The target is a response regulator from the bacterium Stappia, and the sequence used here may cover just one domain.

Target sequence: MTARVLIVDDAITLTGFLKDLIEQDGYLVDTADTAGTARAALSAHPPDIVLLDAELPDGTGYALCQSMRGDPLSREIPVVMMSACSRAVDIEKGQALGADAHLAKPFTASELMSVVARLLTETPGLAGRANA

The binding site spans two helices and a loop, and the binder is a 70-residue minibinder that meets it with two helices of its own.

Starting binder: MESEKIEKEIEEYKSTIKKYQKELKQSNGPMAKKFKKVIDKYKKELKKLEKKLKKEKKKEKKKGKTKKKN

Structure prediction before any mutation:
């Protein structure tokens, strides 16, 4: 069973690097550059974890996280918020909306991969197991 | 215009490569191999973009020389 990661971030070149790096660890990686395309990806290829930029062209990552928690199909999927601002209010907002972790930009790829591995161990990806 | 799009993409690749080269220096053996593989891929893409920019600038320069006015 291979875990699936969804990266939601409009910084395409940087996101592409992260995708390639995460795939080296044996994950399947999808990317979305808007909240709209992220919602489509959640339906078409349910991920085991979502890496979610707080700022998106068509809304906020916080709004997407909140909508995921209201949908039975996605409410159990771990969410990592990625935010340029690490103020306590930004972290508290993500937690209140159901995010499982936060990464303050700039973060290292090693920090990202550590959080991904931790959350997948603690909150197994049911979508990958359901396909078996 | 085309050359400006290519220049912007080059800067994005350079910035990305620089960021992860710093992280590579701090990585251990197995992780360092992963970073190096992706960095090498990005360096190859950067070289392709730089060649494309040179070709596009030559094309734009030739158009400027054959135009008698602007």
């Amino acid at each position: 069973m291979t875990a699936r990661v969804l990266i939601v971030d409009d910084a395409i070149t940087l996101t592409g690097f992260l995708k390639d790096l995460i795939e080296q660890d044996g994950y399947l990686v999808d990317t979305a550059d808007t909240a709209g395309t992220a919602r489509a990806a959640l339906s078409a290829h349910p991920p085991d974890i979502v890496l979610l930029d707080a700022e998106l062209p068509d809304g906020t990552g916080y709004a997407l996280c909140q909508s995921m928690r209201g949908d039975p199909l996605s409410r159990e999927i771990p969410v990592v918020m990625m935010s340029a601002c690490s103020r306590a209010v930004d972290i508290e907002k993500g937690q209140a909306l159901g995010a499982d972790a936060h990464l303050a930009k700039p973060f290292t790829a090693s920090e990202l991969m550590s959080v991904v591995a931790r959350l997948l161990t603690e909150t197994p990806g049911l979508a990958g197991r359901a396909n078996a | 215009m085309e050359s400006e799009k290519i220049e912007k993409e080059i800067e994005e690749y350079k910035s990305t490569i620089k960021k992860y080269q710093k992280e590579l220096k701090q990585s251990n053996g197995p992780m360092a191999k992963k970073f190096k593989k992706v960095i090498d891929k990005y360096k190859k893409e950067l070289k392709k973009l730089e060649k494309k920019l040179k070709k596009e600038k030559k094309k734009e320069k030739k158009k400027g020389k054959t135009k008698k006015k602007n």

On the target, one helix supplies T13, L14, G16, F17, L18, D20, L21, Q24 and D25. The loop P106, F107 and T108 leads into the other, which carries A109, S110 and M113. All structures and effects on binding described here are computed, and none has been tested experimentally.

Each variant is made from, and compared with, the best design so far, called the template. Residues belong to the binder unless assigned to the target.

## Variant 1: Y13H+E23D

Predicted affinity decreases sharply with Y13H+E23D. In the template, Y13 rests on target T13, while E23 hydrogen-bonds to the backbone of target A109 and S110. The variant cannot be placed reliably on the target, so its contacts are unknown and neither change can be singled out.

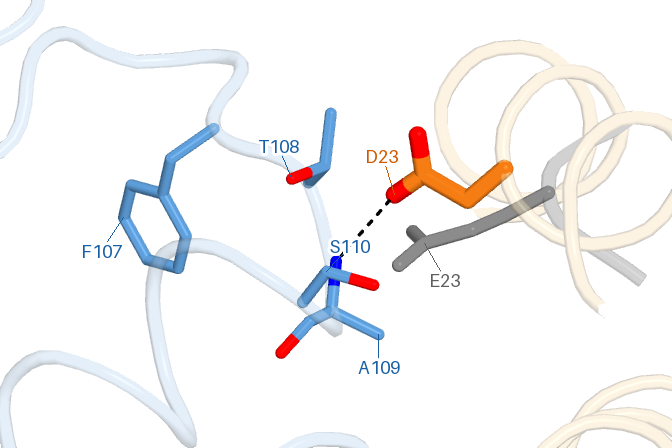
E23D beside target F107, T108, A109 and S110, with the old side chain gray, the new one orange and target residues blue. These views use one predicted model apiece and draw its polar contacts as dashes; only those that persist from model to model count as bonds in the text.

## Variant 2: E23D+Y42W

E23D+Y42W is predicted to be harmful. The shorter D23 keeps the hydrogen bond to target A109 but loses that to target S110. W42 exchanges tyrosine's bonds to the backbone of target T13 and F17 for one to target D20. The binder's first helix also loses contact with target L14 and gains contacts along the loop, suggesting a shift in how it sits.

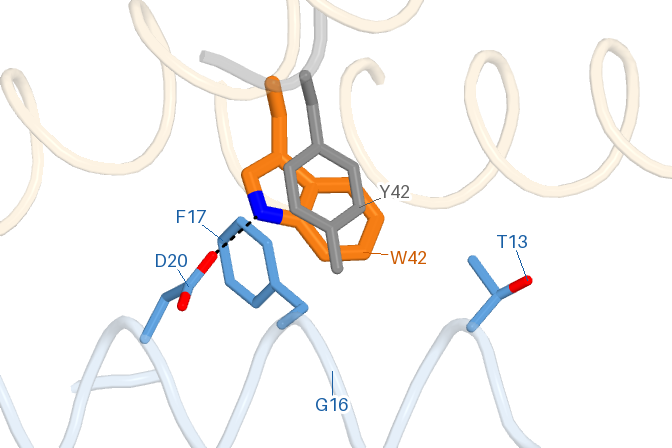
Y42W with target T13, G16, F17 and D20.

## Variant 3: E12H+Y20S

E12H+Y20S leaves predicted affinity about the same, and the template is kept. The binder adopts a different pose, with H12 on target P106, whereas E12 touched target T13. Y20 lay against target L14 and F17, but the small S20 only grazes the loop. The new pose may compensate for the missing ring.

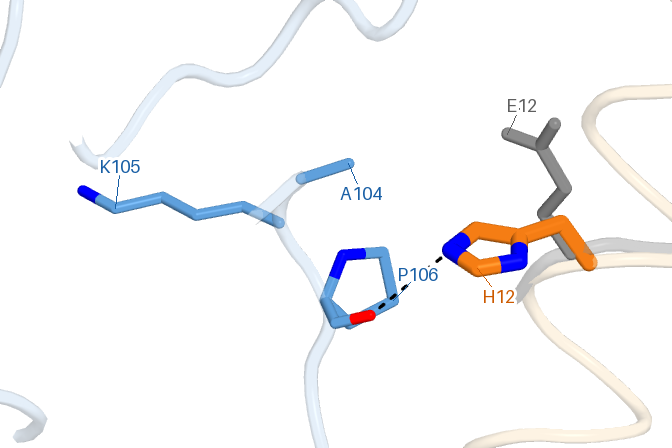
E12H near target A104, K105 and P106, with the old binder laid onto the new pose.

## Variant 4: F35I+Y42F

With F35I+Y42F, predicted affinity increases. I35 stays on target A109 but no longer reaches target L21. F42, lacking a hydroxyl, gives up the backbone hydrogen bonds and lies across target T13, G16 and F17, where the glycine leaves room for a ring. Contacts with target L14 also disappear, so the gain has no obvious explanation in the contacts. Both changes enter the template.

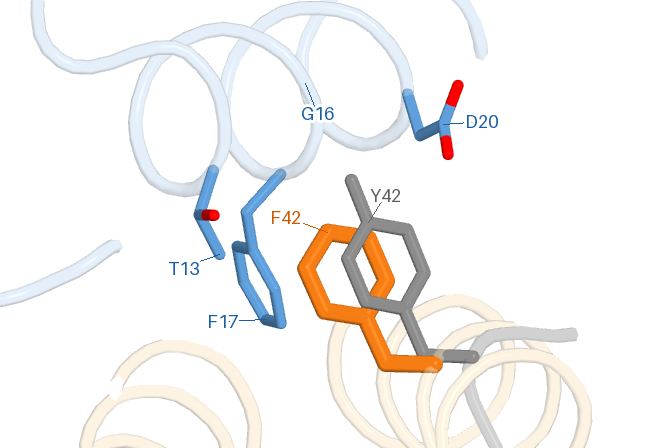
Y42F with target T13, G16, F17 and D20.

## Variant 5: K34Q+V38S

K34Q+V38S is predicted to be very harmful, and no dependable pose emerges. In the template, K34 forms a salt bridge with target D25, and V38 nestles among target F17, D20 and L21. Glutamine removes the charge and serine offers a hydroxyl to a largely nonpolar patch, so either could contribute.

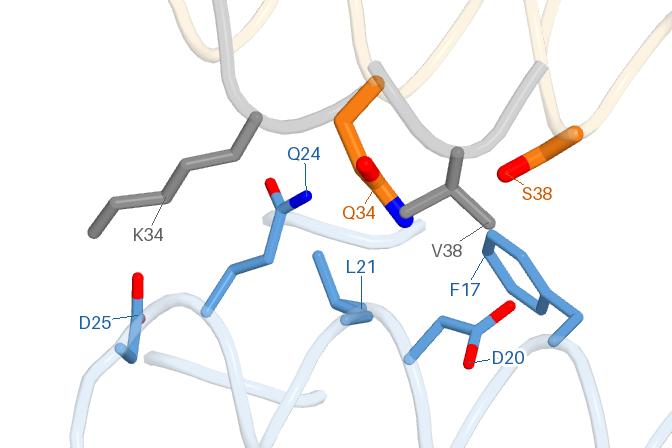
K34Q+V38S with target F17, D20, L21, Q24 and D25.

## Variant 6: I35V+V38L

Predicted affinity decreases with I35V+V38L. The smaller V35 hardly reaches target A109, while the larger L38 extends to target Q24. K34 loses its backbone hydrogen bond to that glutamine, and I39 leaves target F17. Both changes preserve hydrophobic character, which suggests that shape matters here too.

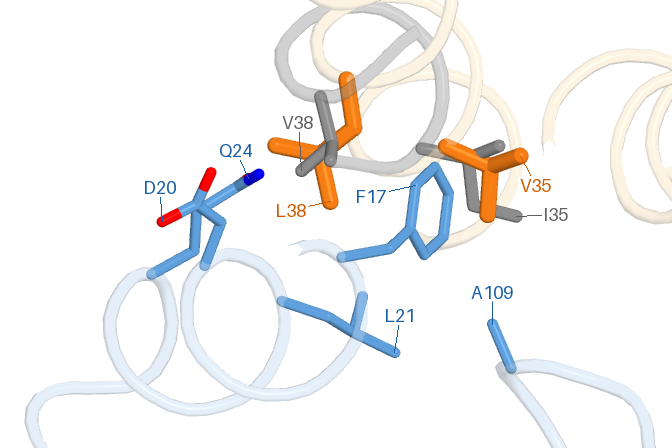
I35V+V38L with target F17, D20, L21, Q24 and A109.

## Variant 7: E12L+F42H

E12L+F42H brings a large decrease in predicted affinity. Leucine cannot keep the side-chain hydrogen bond from E12 to target T13 and makes only glancing contact. H42 bonds to target D20 but no longer covers target T13 and G16. The new polar contact may be poor compensation for lost packing.

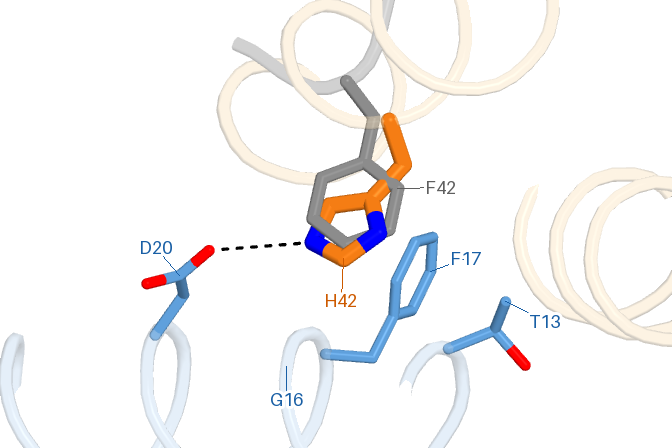
F42H with target T13, G16, F17 and D20.

## Variant 8: Y20K+F42K

The pair Y20K+F42K is predicted to be severely harmful. Both template rings touch target F17, and Y20 also hydrogen-bonds to the backbone of target F107. The variant's placement is uncertain, but flexible, charged lysines are plausibly poor substitutes for rings around an exposed phenylalanine.

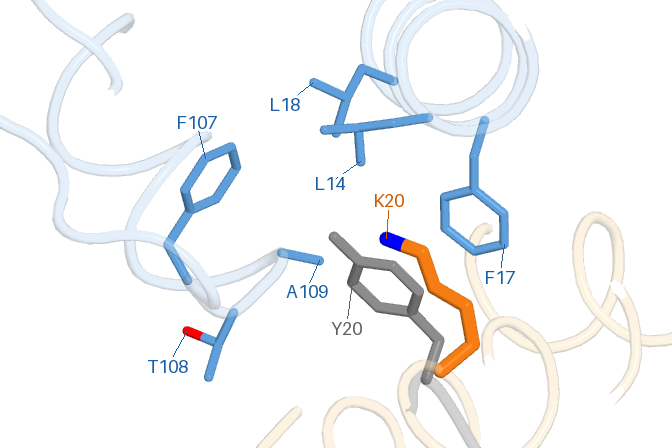
Y20K, laid onto the template's pose, near target L14, F17, L18, F107, T108 and A109.

## Variant 9: K41Y+F42H

Predicted affinity decreases steeply for K41Y+F42H. The salt bridge from K41 to target D20 is gone, and Y41 scarcely meets that residue. H42 again bonds to target D20 while losing target T13. Histidine has now fared badly with different partners, which casts suspicion on it without isolating its effect.

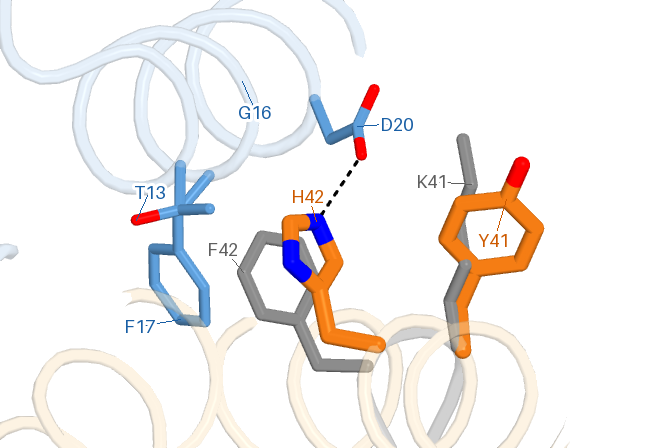
K41Y+F42H with target T13, G16, F17 and D20.

## Variant 10: Y13R+K41E

Y13R+K41E is predicted to be strongly harmful, and the variant has no trustworthy pose. It removes the ring that rests on target T13 and reverses the charge facing target D20. Repulsion between the acids is a reasonable explanation, though the arginine may also play a part.

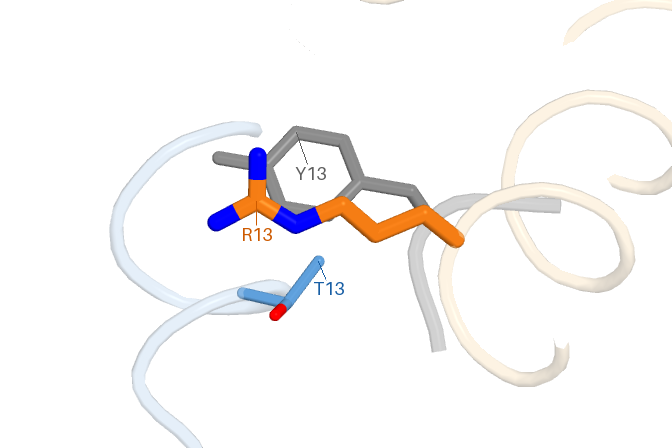
Y13R, laid onto the template's pose, beside target T13.

## Variant 11: K19F+M31K

With K19F+M31K, predicted affinity decreases greatly. F19 loses lysine's hydrogen bond to the backbone of target F107 but spreads over target P106, F107 and T108. K31 bonds to target S110 in place of methionine's packing against target M113. Losing that nonpolar contact may be costly, although this pair cannot separate the effects.

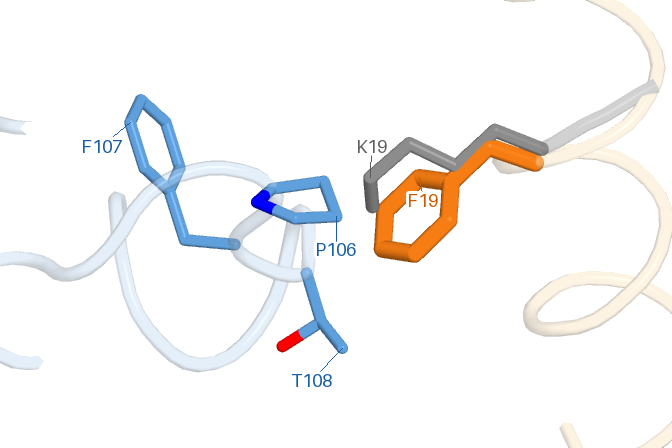
K19F with target P106, F107 and T108.

## Variant 12: K37R+V38L

K37R+V38L is predicted to be very harmful. R37 hydrogen-bonds to target Q24, which K37 simply touched, and L38 reaches the same glutamine. As in variant 6, K34 loses its backbone bond to target Q24 and its packing on target D25. The repetition suggests that leucine crowds a space suited to valine.

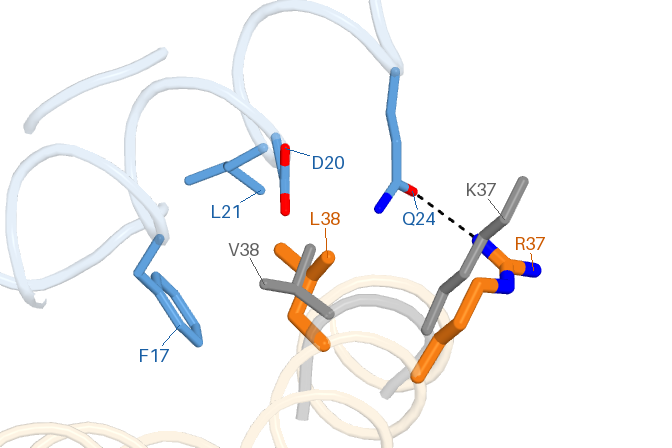
K37R+V38L with target F17, D20, L21 and Q24.

## Variant 13: T16A+I39Y

A large decrease in predicted affinity follows T16A+I39Y. T16 and I39 both touch target F17 in the template. A16 meets target T13 instead, Y39 finds no lasting contact, and E12 loses its hold on target T13. Uncovering part of the target's F17 ring probably contributes.

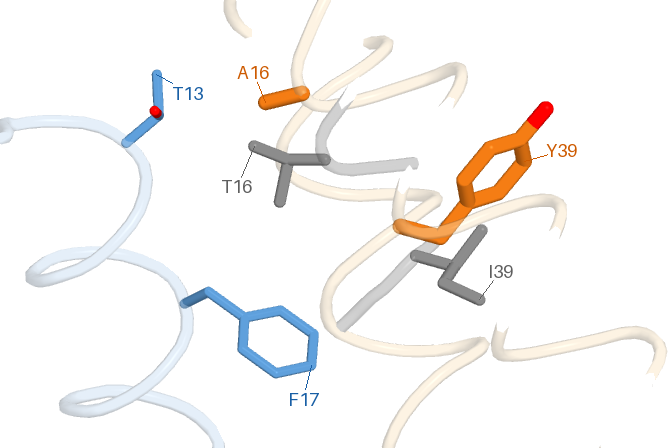
T16A+I39Y with target T13 and F17.

## Variant 14: E12D+E23D

E12D+E23D is predicted to be helpful, and both changes are carried forward. Each acid keeps its charge but becomes shorter. D12 still touches target T13, without the hydrogen bond. D23 retains target T108 and the backbone bond to target A109 but releases target S110, while M31 gains contact with target A109.

These contacts do not readily explain the gain. Since E23D also appears in variants 1 and 2, its partners or the earlier template presumably mattered there.

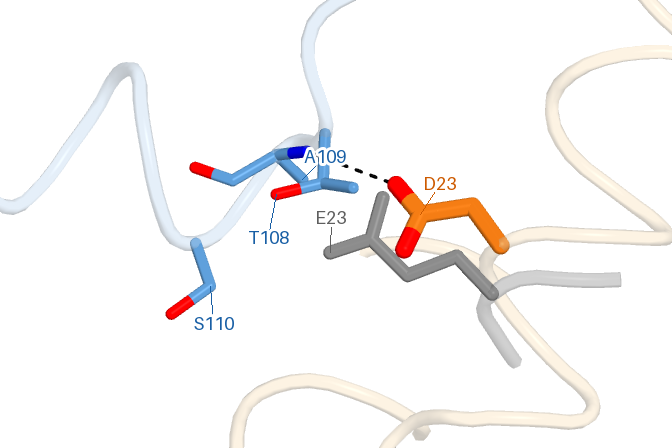
E23D with target T108, A109 and S110.

## Variant 15: D12K+T16Q

Predicted affinity decreases sharply with D12K+T16Q. The template's short D12 and T16 sit against target T13 and F17, respectively. Longer side chains or the reversed charge might disturb that fit, but the modeled pose is too uncertain to tell.

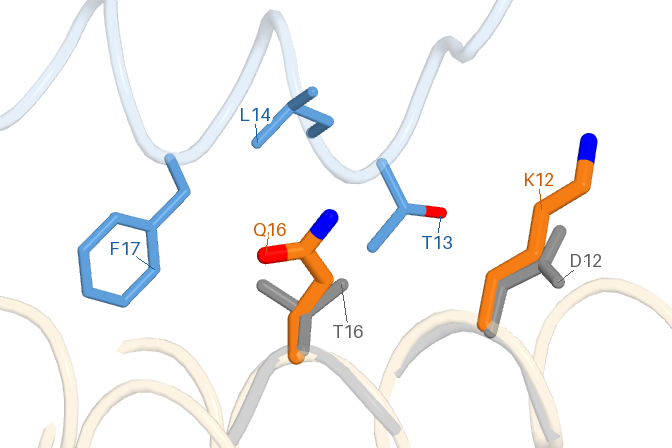
D12K+T16Q, laid onto the template's pose, near target T13, L14 and F17.

## Variant 16: K19F+F42Y

K19F+F42Y increases predicted affinity and becomes the template. Where K19 touched only target P106, F19 covers target P106, F107 and T108, and Y20 also gains target T108. The restored Y42 hydroxyl again bonds to the backbone of target T13 and F17. Either change could supply the gain. F19 makes the same contacts as in variant 11, pointing to M31K as the likelier problem there.

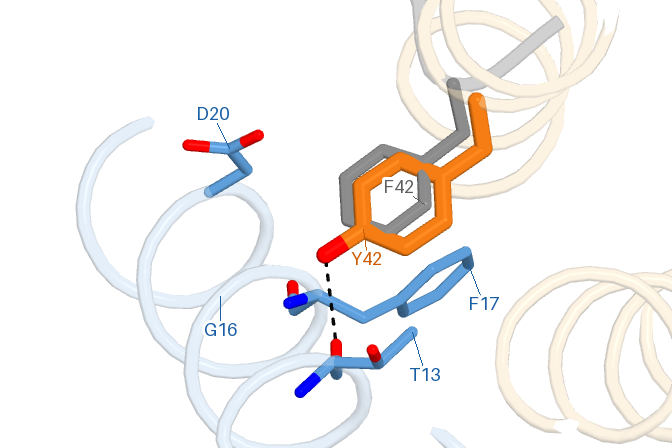
F42Y with target T13, G16, F17 and D20.

## Variant 17: F19R+M31H

F19R+M31H is predicted to be highly harmful. R19 touches target L14 and P106 and bonds to the backbone of target F107, but lacks the ring's broad coverage of the loop. H31 only brushes target S110 and M113, where M31 lay against target A109 and M113. As in variant 11, a more polar residue at position 31 accompanies lost packing.

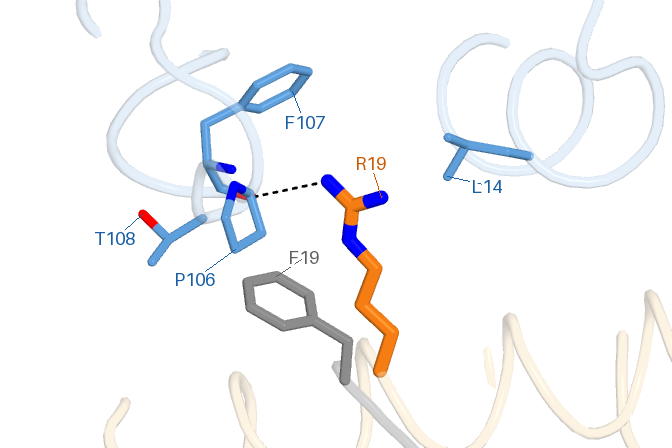
F19R with target L14, P106, F107 and T108.

## Variant 18: T16I+K52L

T16I+K52L is predicted to be harmless but offers no clear gain, so the template stays. I16 keeps threonine's contact with target F17 and adds target T13 and L14. Position 52 makes no sustained contact as either lysine or leucine. Extra contacts need not raise predicted affinity.

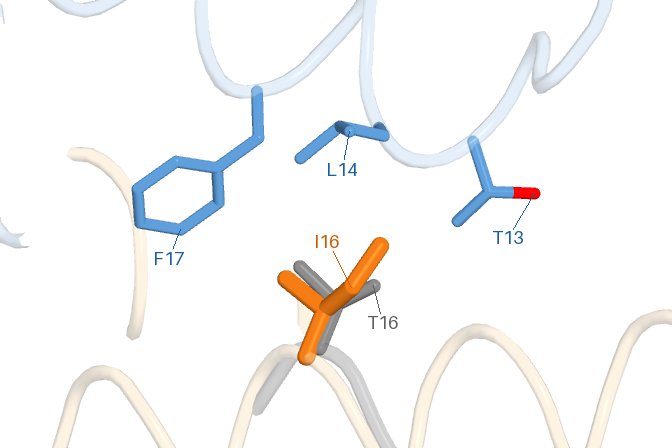
T16I with target T13, L14 and F17.

## The resulting design

The best design is variant 16, whose predicted affinity is far above that of the start and whose interface is modeled with confidence. It carries E12D+K19F+E23D+F35I, with position 42 back at tyrosine.

Final binder: MESEKIEKEIEDYKSTIKFYQKDLKQSNGPMAKKIKKVIDKYKKELKKLEKKLKKEKKKEKKKGKTKKKN

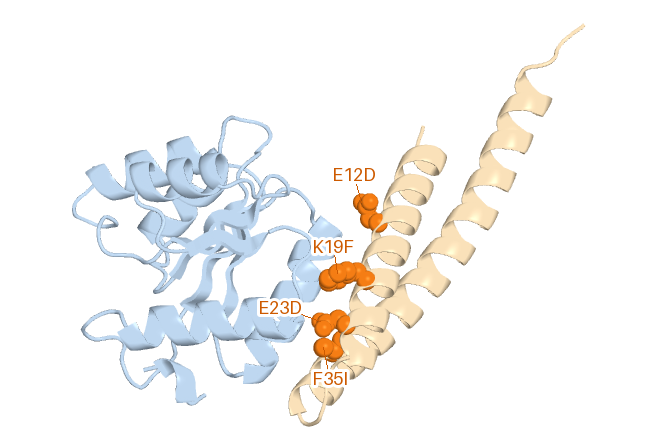
The whole final complex, with the target pale blue, the binder pale orange and the side chains that differ from the start as orange spheres.

## What this target wants

The predictions favor nonpolar packing around target F17, supplied by T16, Y20, V38, I39 and Y42. Position 38 appears to need a compact hydrophobe such as valine, and position 42 a tyrosine or phenylalanine ring. Position 16 tolerates isoleucine as well as threonine. Nearby, D12 and Y13 rest on target T13.

Along the target's loop, the favored arrangement has aromatics at positions 19 and 20 and an acid at 23, which suits the exposed backbone at the start of a helix. Hydrophobic M31 and I35 cover target A109, with M31 also reaching target M113. Lysines at 34 and 41 complement target D25 and D20.

The predictions argue against polar replacements at 31, serine or leucine at 38, tyrosine at 39, histidine, lysine or tryptophan at 42, and removal of either salt bridge. Because the changes came in pairs, these preferences are inferences. Overall, they favor preserving close packing and matched charges over trading them for a new hydrogen bond.